# Shaping a minibinder against a Serratia helix-turn-helix protein

The surface this binder covers, on a helix-turn-helix domain-containing protein from Serratia, is mostly helical. It offers a strip of isoleucine, methionine and phenylalanine side chains, bordered by charged and polar groups.

Target sequence: MNTFRCCINQLAKERGITIKQIAQRIGVSRSTAVRMMNSDALSQSGRQMFAIAVGVTLKDINEICRMIDEMEGDFKKGDNHGH

The 94-residue binder meets it mainly through its first and third helices.

Starting design: MSLSGLSREARRIARRIIKAAVDAMFYVREVARKEGLSEEEESELFEIVIEFAVDALRRLLFDEGVDDSTVREITERYKERWRELFRVMRRLRR

A model of the two together, with the target as the first chain:
């Protein structure tokens, strides 16, 4: 599961923000915003742009993502890619 | 944490239980905003979600033959993890 994408999508839904509006707010095309959200390698500055676009702090969204990833990680067998 | 003995299928089911719980927590948050629920009402709904998730996880672990004390340890730890996640989620303004 791409936890960051899921969280951004849910927050956007709650606030009535479309992916087109997110793209406008961060200054990229819609297709680029989708590619960025789906990326496992999105930088912290990239994550900050999305956090601002949906109205949350980077600290809070990173903490939520970390907590979810840790919970799921306990049940992954040898799947520690990137860690 | 003593999860190394779980079957591949049990590990997959556990991850889906966790995902379902997280999805439900976001849904509780959406309902709370739409219906204007108090913090207390929202917390009650979160506890219901947590109880369902803990019950599902407990049954999965028992079915896999995990010993009773380990099941209790894991389920209590996950209950607290879900409660902490809720507290962080509450900090998300609007």
């Amino acid at each position: 599961m791409n936890t960051f994408r899921c969280c951004i999508n849910q927050l956007a839904k709650e606030r009535g923000i479309t992916i087109k509006q997110i793209a406008q707010r961060i200054g990229v095309s819609r297709s680029t915003a989708v590619r960025m959200m789906n990326s496992d390698a999105l930088s912290q500055s990239g994550r900050q742009m999305f956090a601002i676009a949906v109205g949350v702090t980077l600290k809070d969204i990173n903490e939520i993502c970390r907590m979810i990833d840790e919970m799921e990680g306990d049940f992954k067998k040898g799947d520690n890619h990137g860690h | 944490m003593s999860l190394s003995g779980l079957s591949r299928e049990a590990r997959r089911i556990a991850r889906r239980i966790i995902k379902a719980a997280v999805d439900a927590m976001f849904y509780v948050r959406e309902v709370a905003r739409k219906e204007g629920l108090s913090e207390e009402e929202e917390s009650e709904l979160f506890e219901i979600v947590i109880e369902f998730a803990v019950d599902a996880l407990r049954r999965l672990l028992f079915d896999e033959g995990v010993d009773d004390s380990t099941v209790r340890e894991i389920t209590e730890r996950y209950k607290e993890r879900w409660r902490e996640l809720f507290r962080v989620m509450r900090r998300l303004r609007r």

All structures here come from a model, and every effect on binding is a prediction drawn from them, not a measurement. Each step changes binder residues in the reference, the best design so far, which is initially the starting design.

## Step 1: histidine in place of Ile18, lysine in place of Val88

Binder Ile18 rests on target Met71, Glu72 and Phe75, and Val88 on target Glu63, Ile64 and Met67. The variant underperforms the reference in silico and is dropped. His18 hydrogen-bonds to the target's Ile68 backbone but leaves Phe75, while Lys88 keeps valine's neighbors. Polar groups probably suit this greasy strip poorly, though either change could be responsible.

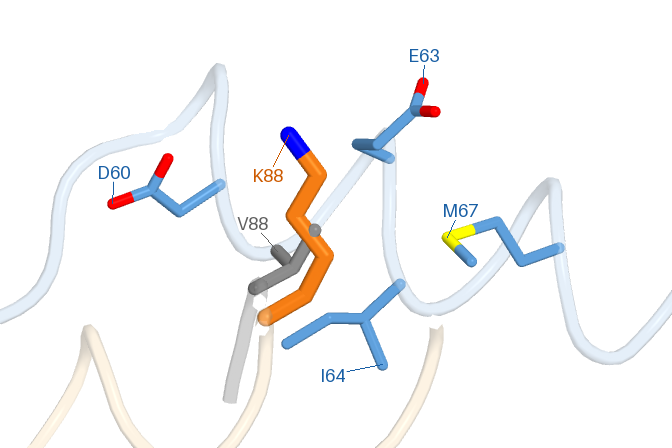
Lysine in place of Val88 near target Glu63, Ile64 and Met67, with the old side chain gray, the new orange and target residues blue. Only one of the repeated predictions is pictured each time, with dashes for its possible hydrogen bonds; some don't hold up in repeat predictions, and the text doesn't count them.

## Step 2: threonine in place of Leu3, arginine in place of Lys19

Binder Leu3 lies against target Asp74 and Phe75, and Lys19 against target Met1. In silico, this pair outperforms the reference and is carried forward. Binder Thr3 still touches target Phe75 and hydrogen-bonds to the Asp74 backbone. Arg19 forms a salt bridge with target Glu72 and a hydrogen bond to the target's own Thr3. Either set of polar links could explain the gain.

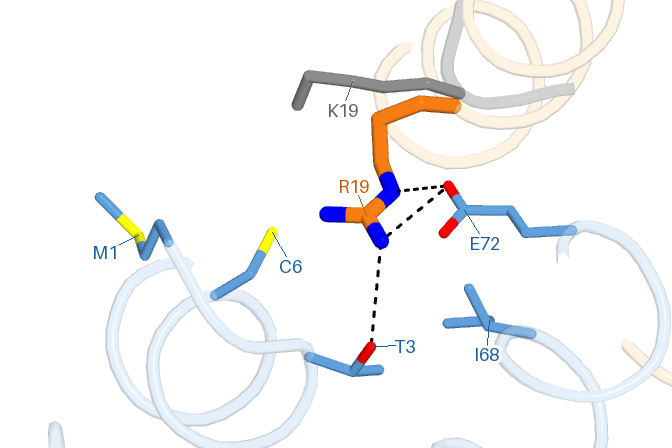
Arginine in place of Lys19, with target Met1, Thr3 and Glu72.

## Step 3: tryptophan in place of Thr3, phenylalanine in place of Leu85

Binder Thr3 contacts target Asp74 and Phe75, while Leu85 sits on target Ile64 and Met67. The result underperforms in silico, so the reference stays. Trp3 covers the same two residues and Phe85 adds target Ile68, but Glu30 loses its salt bridge to target Lys13. The bulky rings may shift the fit elsewhere.

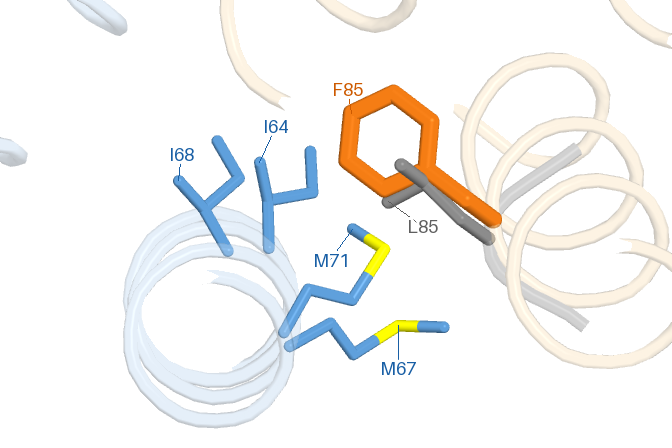
Phenylalanine in place of Leu85, with target Ile64, Met67 and Ile68.

## Step 4: valine in place of Leu6, alanine in place of Arg19

Binder Leu6 touches target Phe75, and Arg19 links target Thr3 and Glu72. This design underperforms in silico and is set aside. Val6 has no lasting target contact, and Ala19 only grazes target Glu72. Both side chains seem too short to reach their partners.

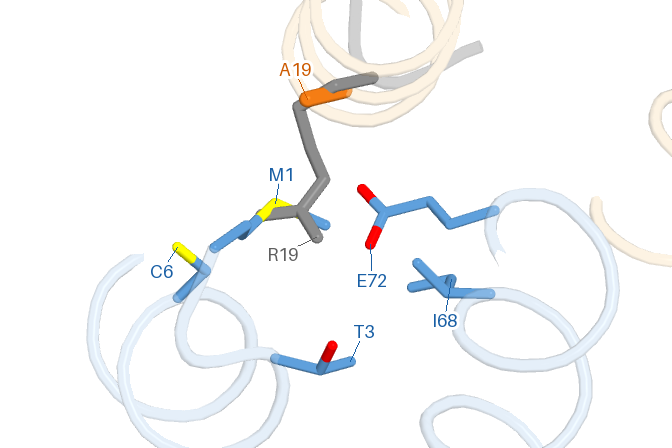
Alanine in place of Arg19, with target Thr3 and Glu72.

## Step 5: alanine in place of Val22, arginine in place of Glu30

Binder Val22 meets target Ile68, and Glu30 forms a salt bridge with target Lys13. The variant outperforms in silico and becomes the reference. Ala22 retains its contact, while Arg30 hydrogen-bonds to target Gln10 and lies along Lys13 and Glu14. Binder Asp23 now bonds to Gln10 too. This network plausibly outweighs the lost bridge, although the smaller residue at 22 may contribute.

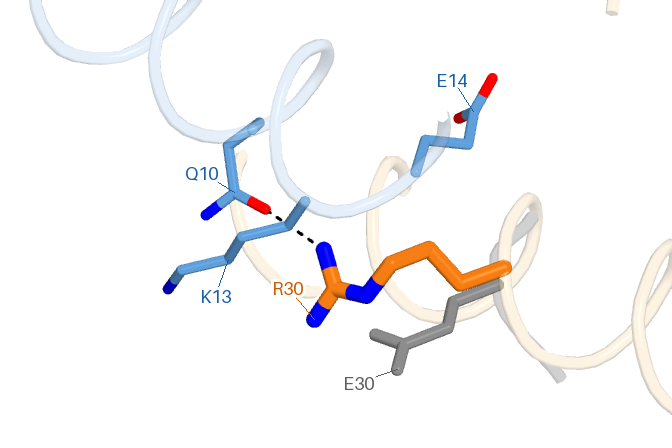
Arginine in place of Glu30, with target Gln10, Lys13 and Glu14.

## Step 6: valine in place of Ile18, serine in place of Asp55

Binder Ile18 touches target Met71, Glu72 and Phe75, whereas Asp55, on the binder's second helix, has no regular target partner. Performance in silico is about level, and the reference stands. Val18 gives up Phe75, and Ser55 stays off the interface. Other binder residues around Phe75 may make that contact dispensable.

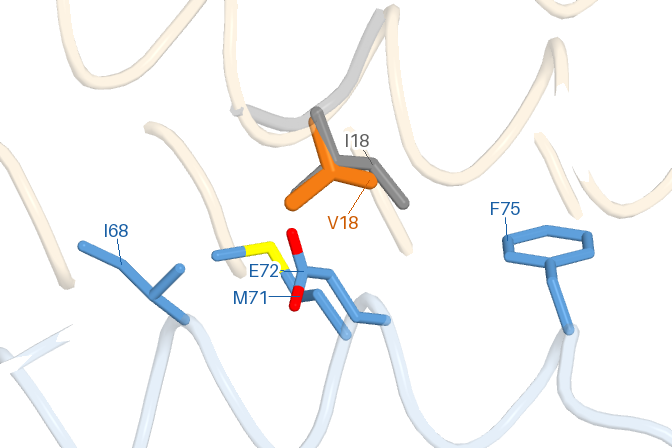
Valine in place of Ile18, with target Met71, Glu72 and Phe75.

## Step 7: alanine in place of Arg29, asparagine in place of Arg93

Binder Arg29 forms a salt bridge with target Glu14, close to the target's like-charged Arg15, to which the Arg93 backbone hydrogen-bonds. The pair underperforms in silico and is discarded. Both new residues merely brush target Glu14. Losing the polar links apparently costs more than relieving the repulsion returns.

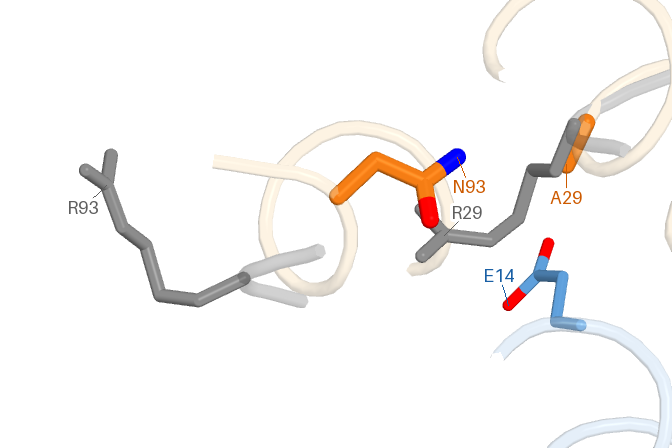
Alanine in place of Arg29 and asparagine in place of Arg93, with target Glu14.

## Step 8: glutamate in place of Arg29, methionine in place of Arg30

Binder Arg29 pairs with target Glu14, and Arg30 bonds to target Gln10. In silico the design underperforms, leaving the reference unchanged. Glu29 gains a salt bridge with target Arg15, but Met30 only leans on target Glu14, and the Gln10 bonds from binder positions 23 and 30 vanish. The new charge pair probably cannot repay those losses.

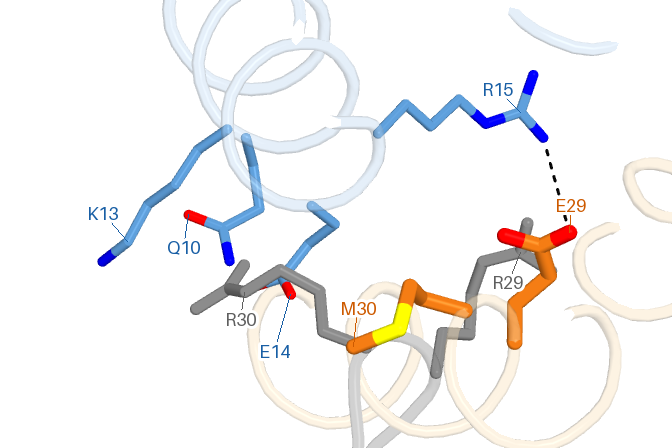
Glutamate in place of Arg29 and methionine in place of Arg30, with target Gln10, Glu14 and Arg15.

## Step 9: lysine in place of Arg19, arginine in place of Glu84

Binder Arg19 bonds to the target's Met1 backbone, Thr3 and Glu72, while Glu84 rests on target Met67. The variant roughly matches the reference in silico and is not adopted. Lys19 keeps only the Glu72 salt bridge, and Arg84 skims Met67. Positive charge at 19 may matter more than the extra hydrogen bonds.

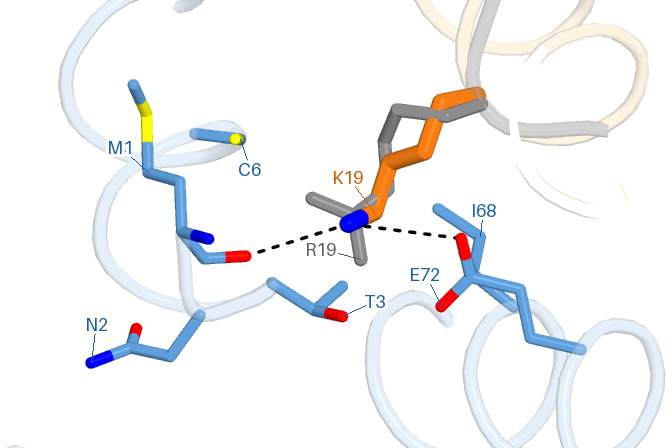
Lysine in place of Arg19, with target Met1, Thr3 and Glu72.

## Step 10: leucine in place of Phe26, glutamate in place of Arg81

Binder Phe26 covers target Cys7, Gln10 and Leu11. Arg81 lies on target Met71 and pairs with Asp74. This design underperforms by a wide margin in silico and is dropped. Leu26 no longer reaches Leu11, and Glu81 puts a negative charge beside Asp74. Thinner packing and repulsion are both likely costs, but their shares cannot be separated.

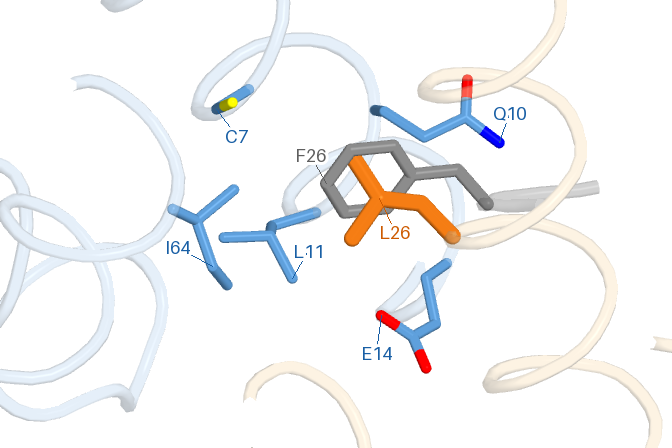
Leucine in place of Phe26, with target Cys7, Gln10 and Leu11.

## Step 11: alanine in place of Arg16, valine in place of Ile18

Binder Arg16 makes no persistent target contact, and Ile18 meets target Met71, Glu72 and Phe75. The outcome in silico is a near tie, so the reference holds. Ala16 remains unengaged, and Val18 again lets go of Phe75. As in step 6, a smaller hydrophobic residue appears sufficient at 18.

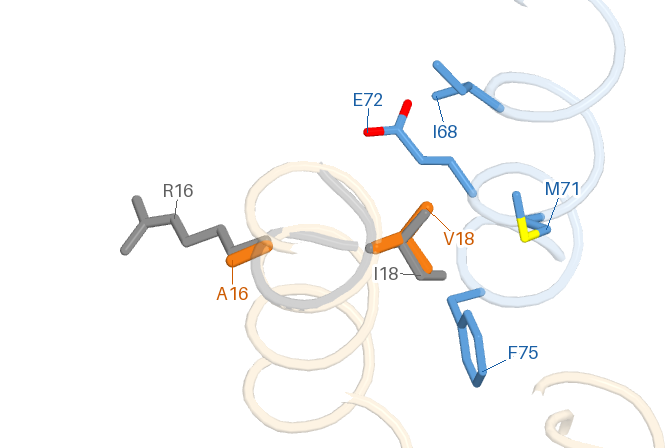
Alanine in place of Arg16 and valine in place of Ile18, with target Met71, Glu72 and Phe75.

## Step 12: glutamine in place of Arg30, proline in place of Arg81

Binder Arg30 bonds to target Gln10, and Arg81 pairs with target Asp74. In silico, the variant underperforms heavily and is rejected. Gln30 hardly reaches target Glu14, and Pro81 touches target Met71 without a salt bridge. Proline also lacks the backbone hydrogen that helical bonding uses, so it may distort the third helix.

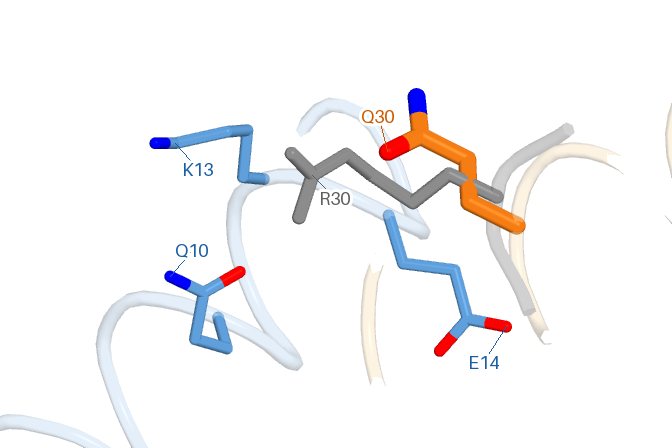
Glutamine in place of Arg30, with target Gln10, Lys13 and Glu14.

## Step 13: methionine in place of Arg19, glutamine in place of Arg30

Binder Arg19 engages target Met1, Thr3 and Glu72, while Arg30 spans target Gln10, Lys13 and Glu14. The combination underperforms in silico and is not kept. Met19 settles on target Met1 and Cys6, and Gln30 on target Glu14. Simple packing seems a poor substitute for the lost Glu72 salt bridge and Gln10 hydrogen bonds.

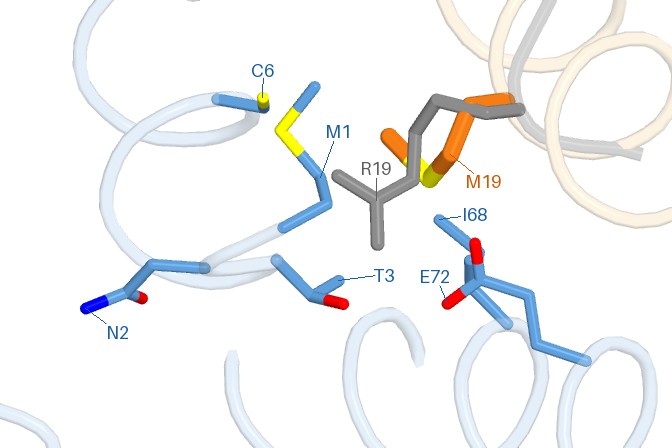
Methionine in place of Arg19, with target Met1, Cys6 and Glu72.

## Step 14: glycine in place of Ala22, arginine in place of Glu84

Binder Ala22 touches target Ile68, and Glu84 touches target Met67. The design runs about even in silico with the reference, which remains. Gly22 loses its contact, while Arg84 rests on Met67. Apparently the contact at 22 adds little, and position 84 tolerates either charge.

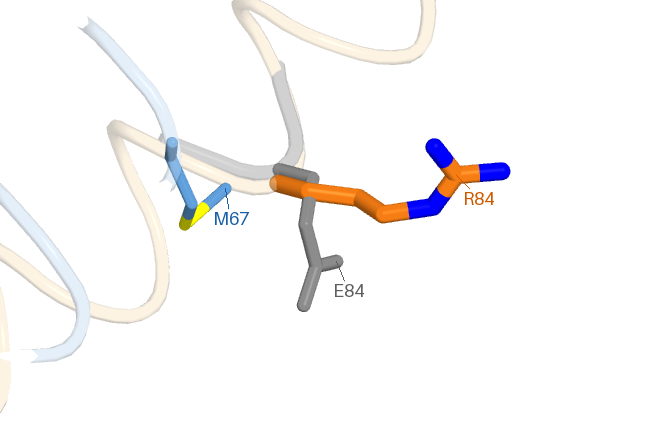
Arginine in place of Glu84, with target Met67.

## Step 15: tyrosine in place of Arg8, aspartate in place of Arg93

Binder Arg8 lacks a stable target partner, and the Arg93 backbone bonds to target Arg15. Little changes in silico, and the reference is retained. Tyr8 just grazes target Asp79, as Asp93 does target Arg15. The backbone bond looks expendable, which suggests, without proving it, that losing Arg29 drives the result of step 7.

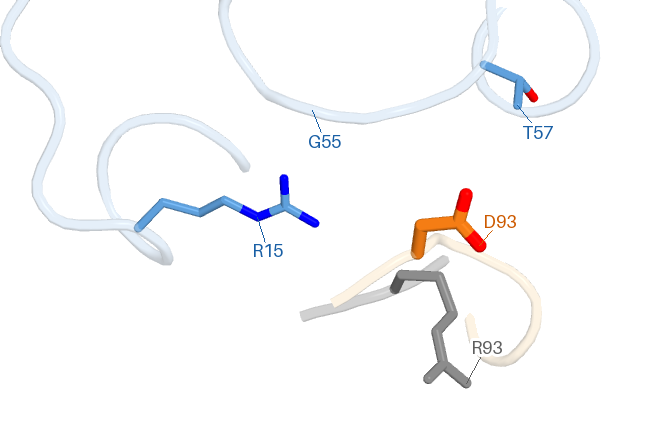
Aspartate in place of Arg93, with target Arg15, Gly55 and Thr57.

## Step 16: tryptophan in place of Thr3, asparagine in place of Arg30

Binder Thr3 bonds to the target's Asp74 backbone, and Arg30 to target Gln10. The pair underperforms in silico and is left behind. Trp3 lies on target Asp74 and Phe75, bonding backbone to backbone with Asp74. Asn30 touches only target Glu14, and binder Asp23 releases Gln10. The broken network is a likely cause, though tryptophan also features in the setback of step 3.

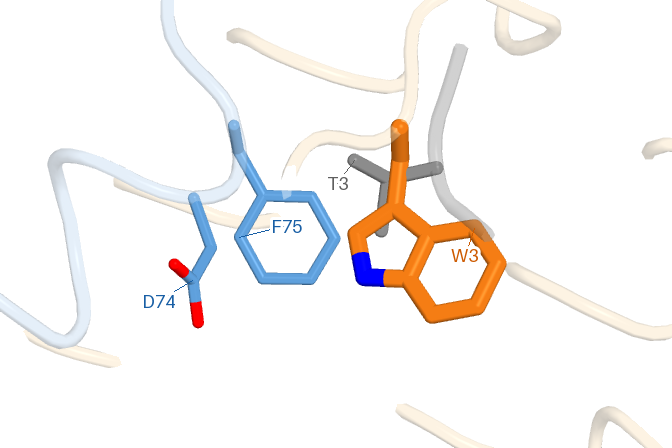
Tryptophan in place of binder Thr3, with target Asp74 and Phe75.

## Step 17: lysine in place of Arg15, valine in place of Leu92

Binder Arg15 lies along target Glu72, Phe75 and Lys76, bonding to the Phe75 backbone. Leu92 covers target Val56, Asp60 and Ile64. The variant performs comparably in silico and does not displace the reference. Lys15 keeps the packing without the hydrogen bond, and Val92 loses only Ile64. These conservative changes probably preserve enough of the fit.

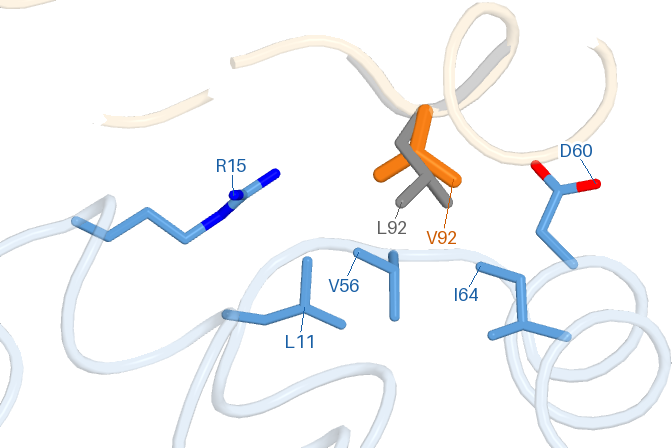
Valine in place of Leu92, with target Val56, Asp60 and Ile64.

## Step 18: arginine in place of Ala14, alanine in place of Phe26

Binder Ala14 sits against target Phe75, and Phe26 against target Cys7, Gln10 and Leu11. The design greatly underperforms in silico and is discarded. Arg14 bonds to the target's Glu72 backbone and pairs with Asp74, but binder Leu6 and Arg11 come off Phe75. Ala26 touches only target Gln10 and Lys13. Disrupted hydrophobic packing at either site could explain the drop.

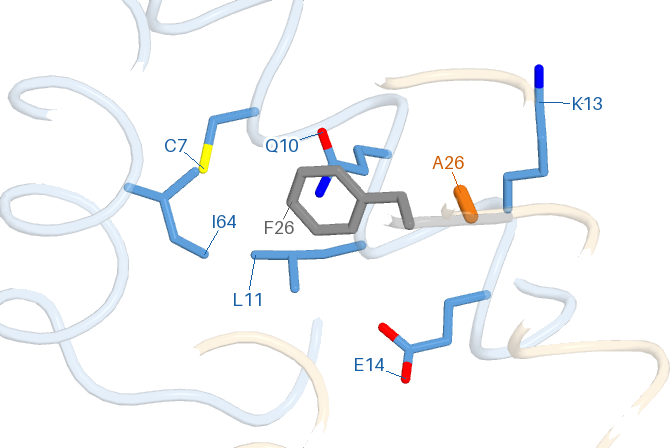
Alanine in place of Phe26, with target Cys7, Gln10 and Leu11.

## The resulting design

The best design comes from step 5 and far outperforms the start in silico, with a confidently predicted interface. It carries threonine in place of Leu3, arginine in place of Lys19, alanine in place of Val22 and arginine in place of Glu30.

Final design: MSTSGLSREARRIARRIIRAAADAMFYVRRVARKEGLSEEEESELFEIVIEFAVDALRRLLFDEGVDDSTVREITERYKERWRELFRVMRRLRR

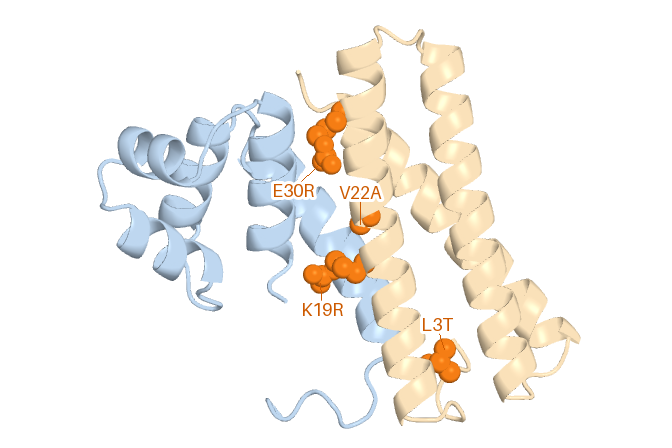
The whole final complex, with the target pale blue, the binder pale orange and side chains that differ from the start as orange spheres.

## What this target wants from a binder

Because the changes come in pairs, preferences at single positions are inferences. The predictions favor a nonpolar face over target Ile64, Met67, Ile68, Met71 and Phe75, supplied by binder Ile18, Tyr78, Trp82, Leu85 and Val88, with valine also acceptable at 18. They favor a large hydrophobic ring at binder position 26, reaching target Cys7 and Leu11.

Around this core, they favor positive side chains at binder positions 19, 29 and 81, facing target Glu72, Glu14 and Asp74 respectively. Arginine at 30 supports the hydrogen bonds to target Gln10, and threonine at 3 suits the target's Asp74 backbone. Binder positions 8, 16, 55, 84 and 93 appear tolerant.

The predictions argue against shrinking binder Phe26, giving up Arg30, or placing glutamate or proline at 81. They also counsel caution with polar residues at 18 and 88, and with added bulk at 3, 14 and 85.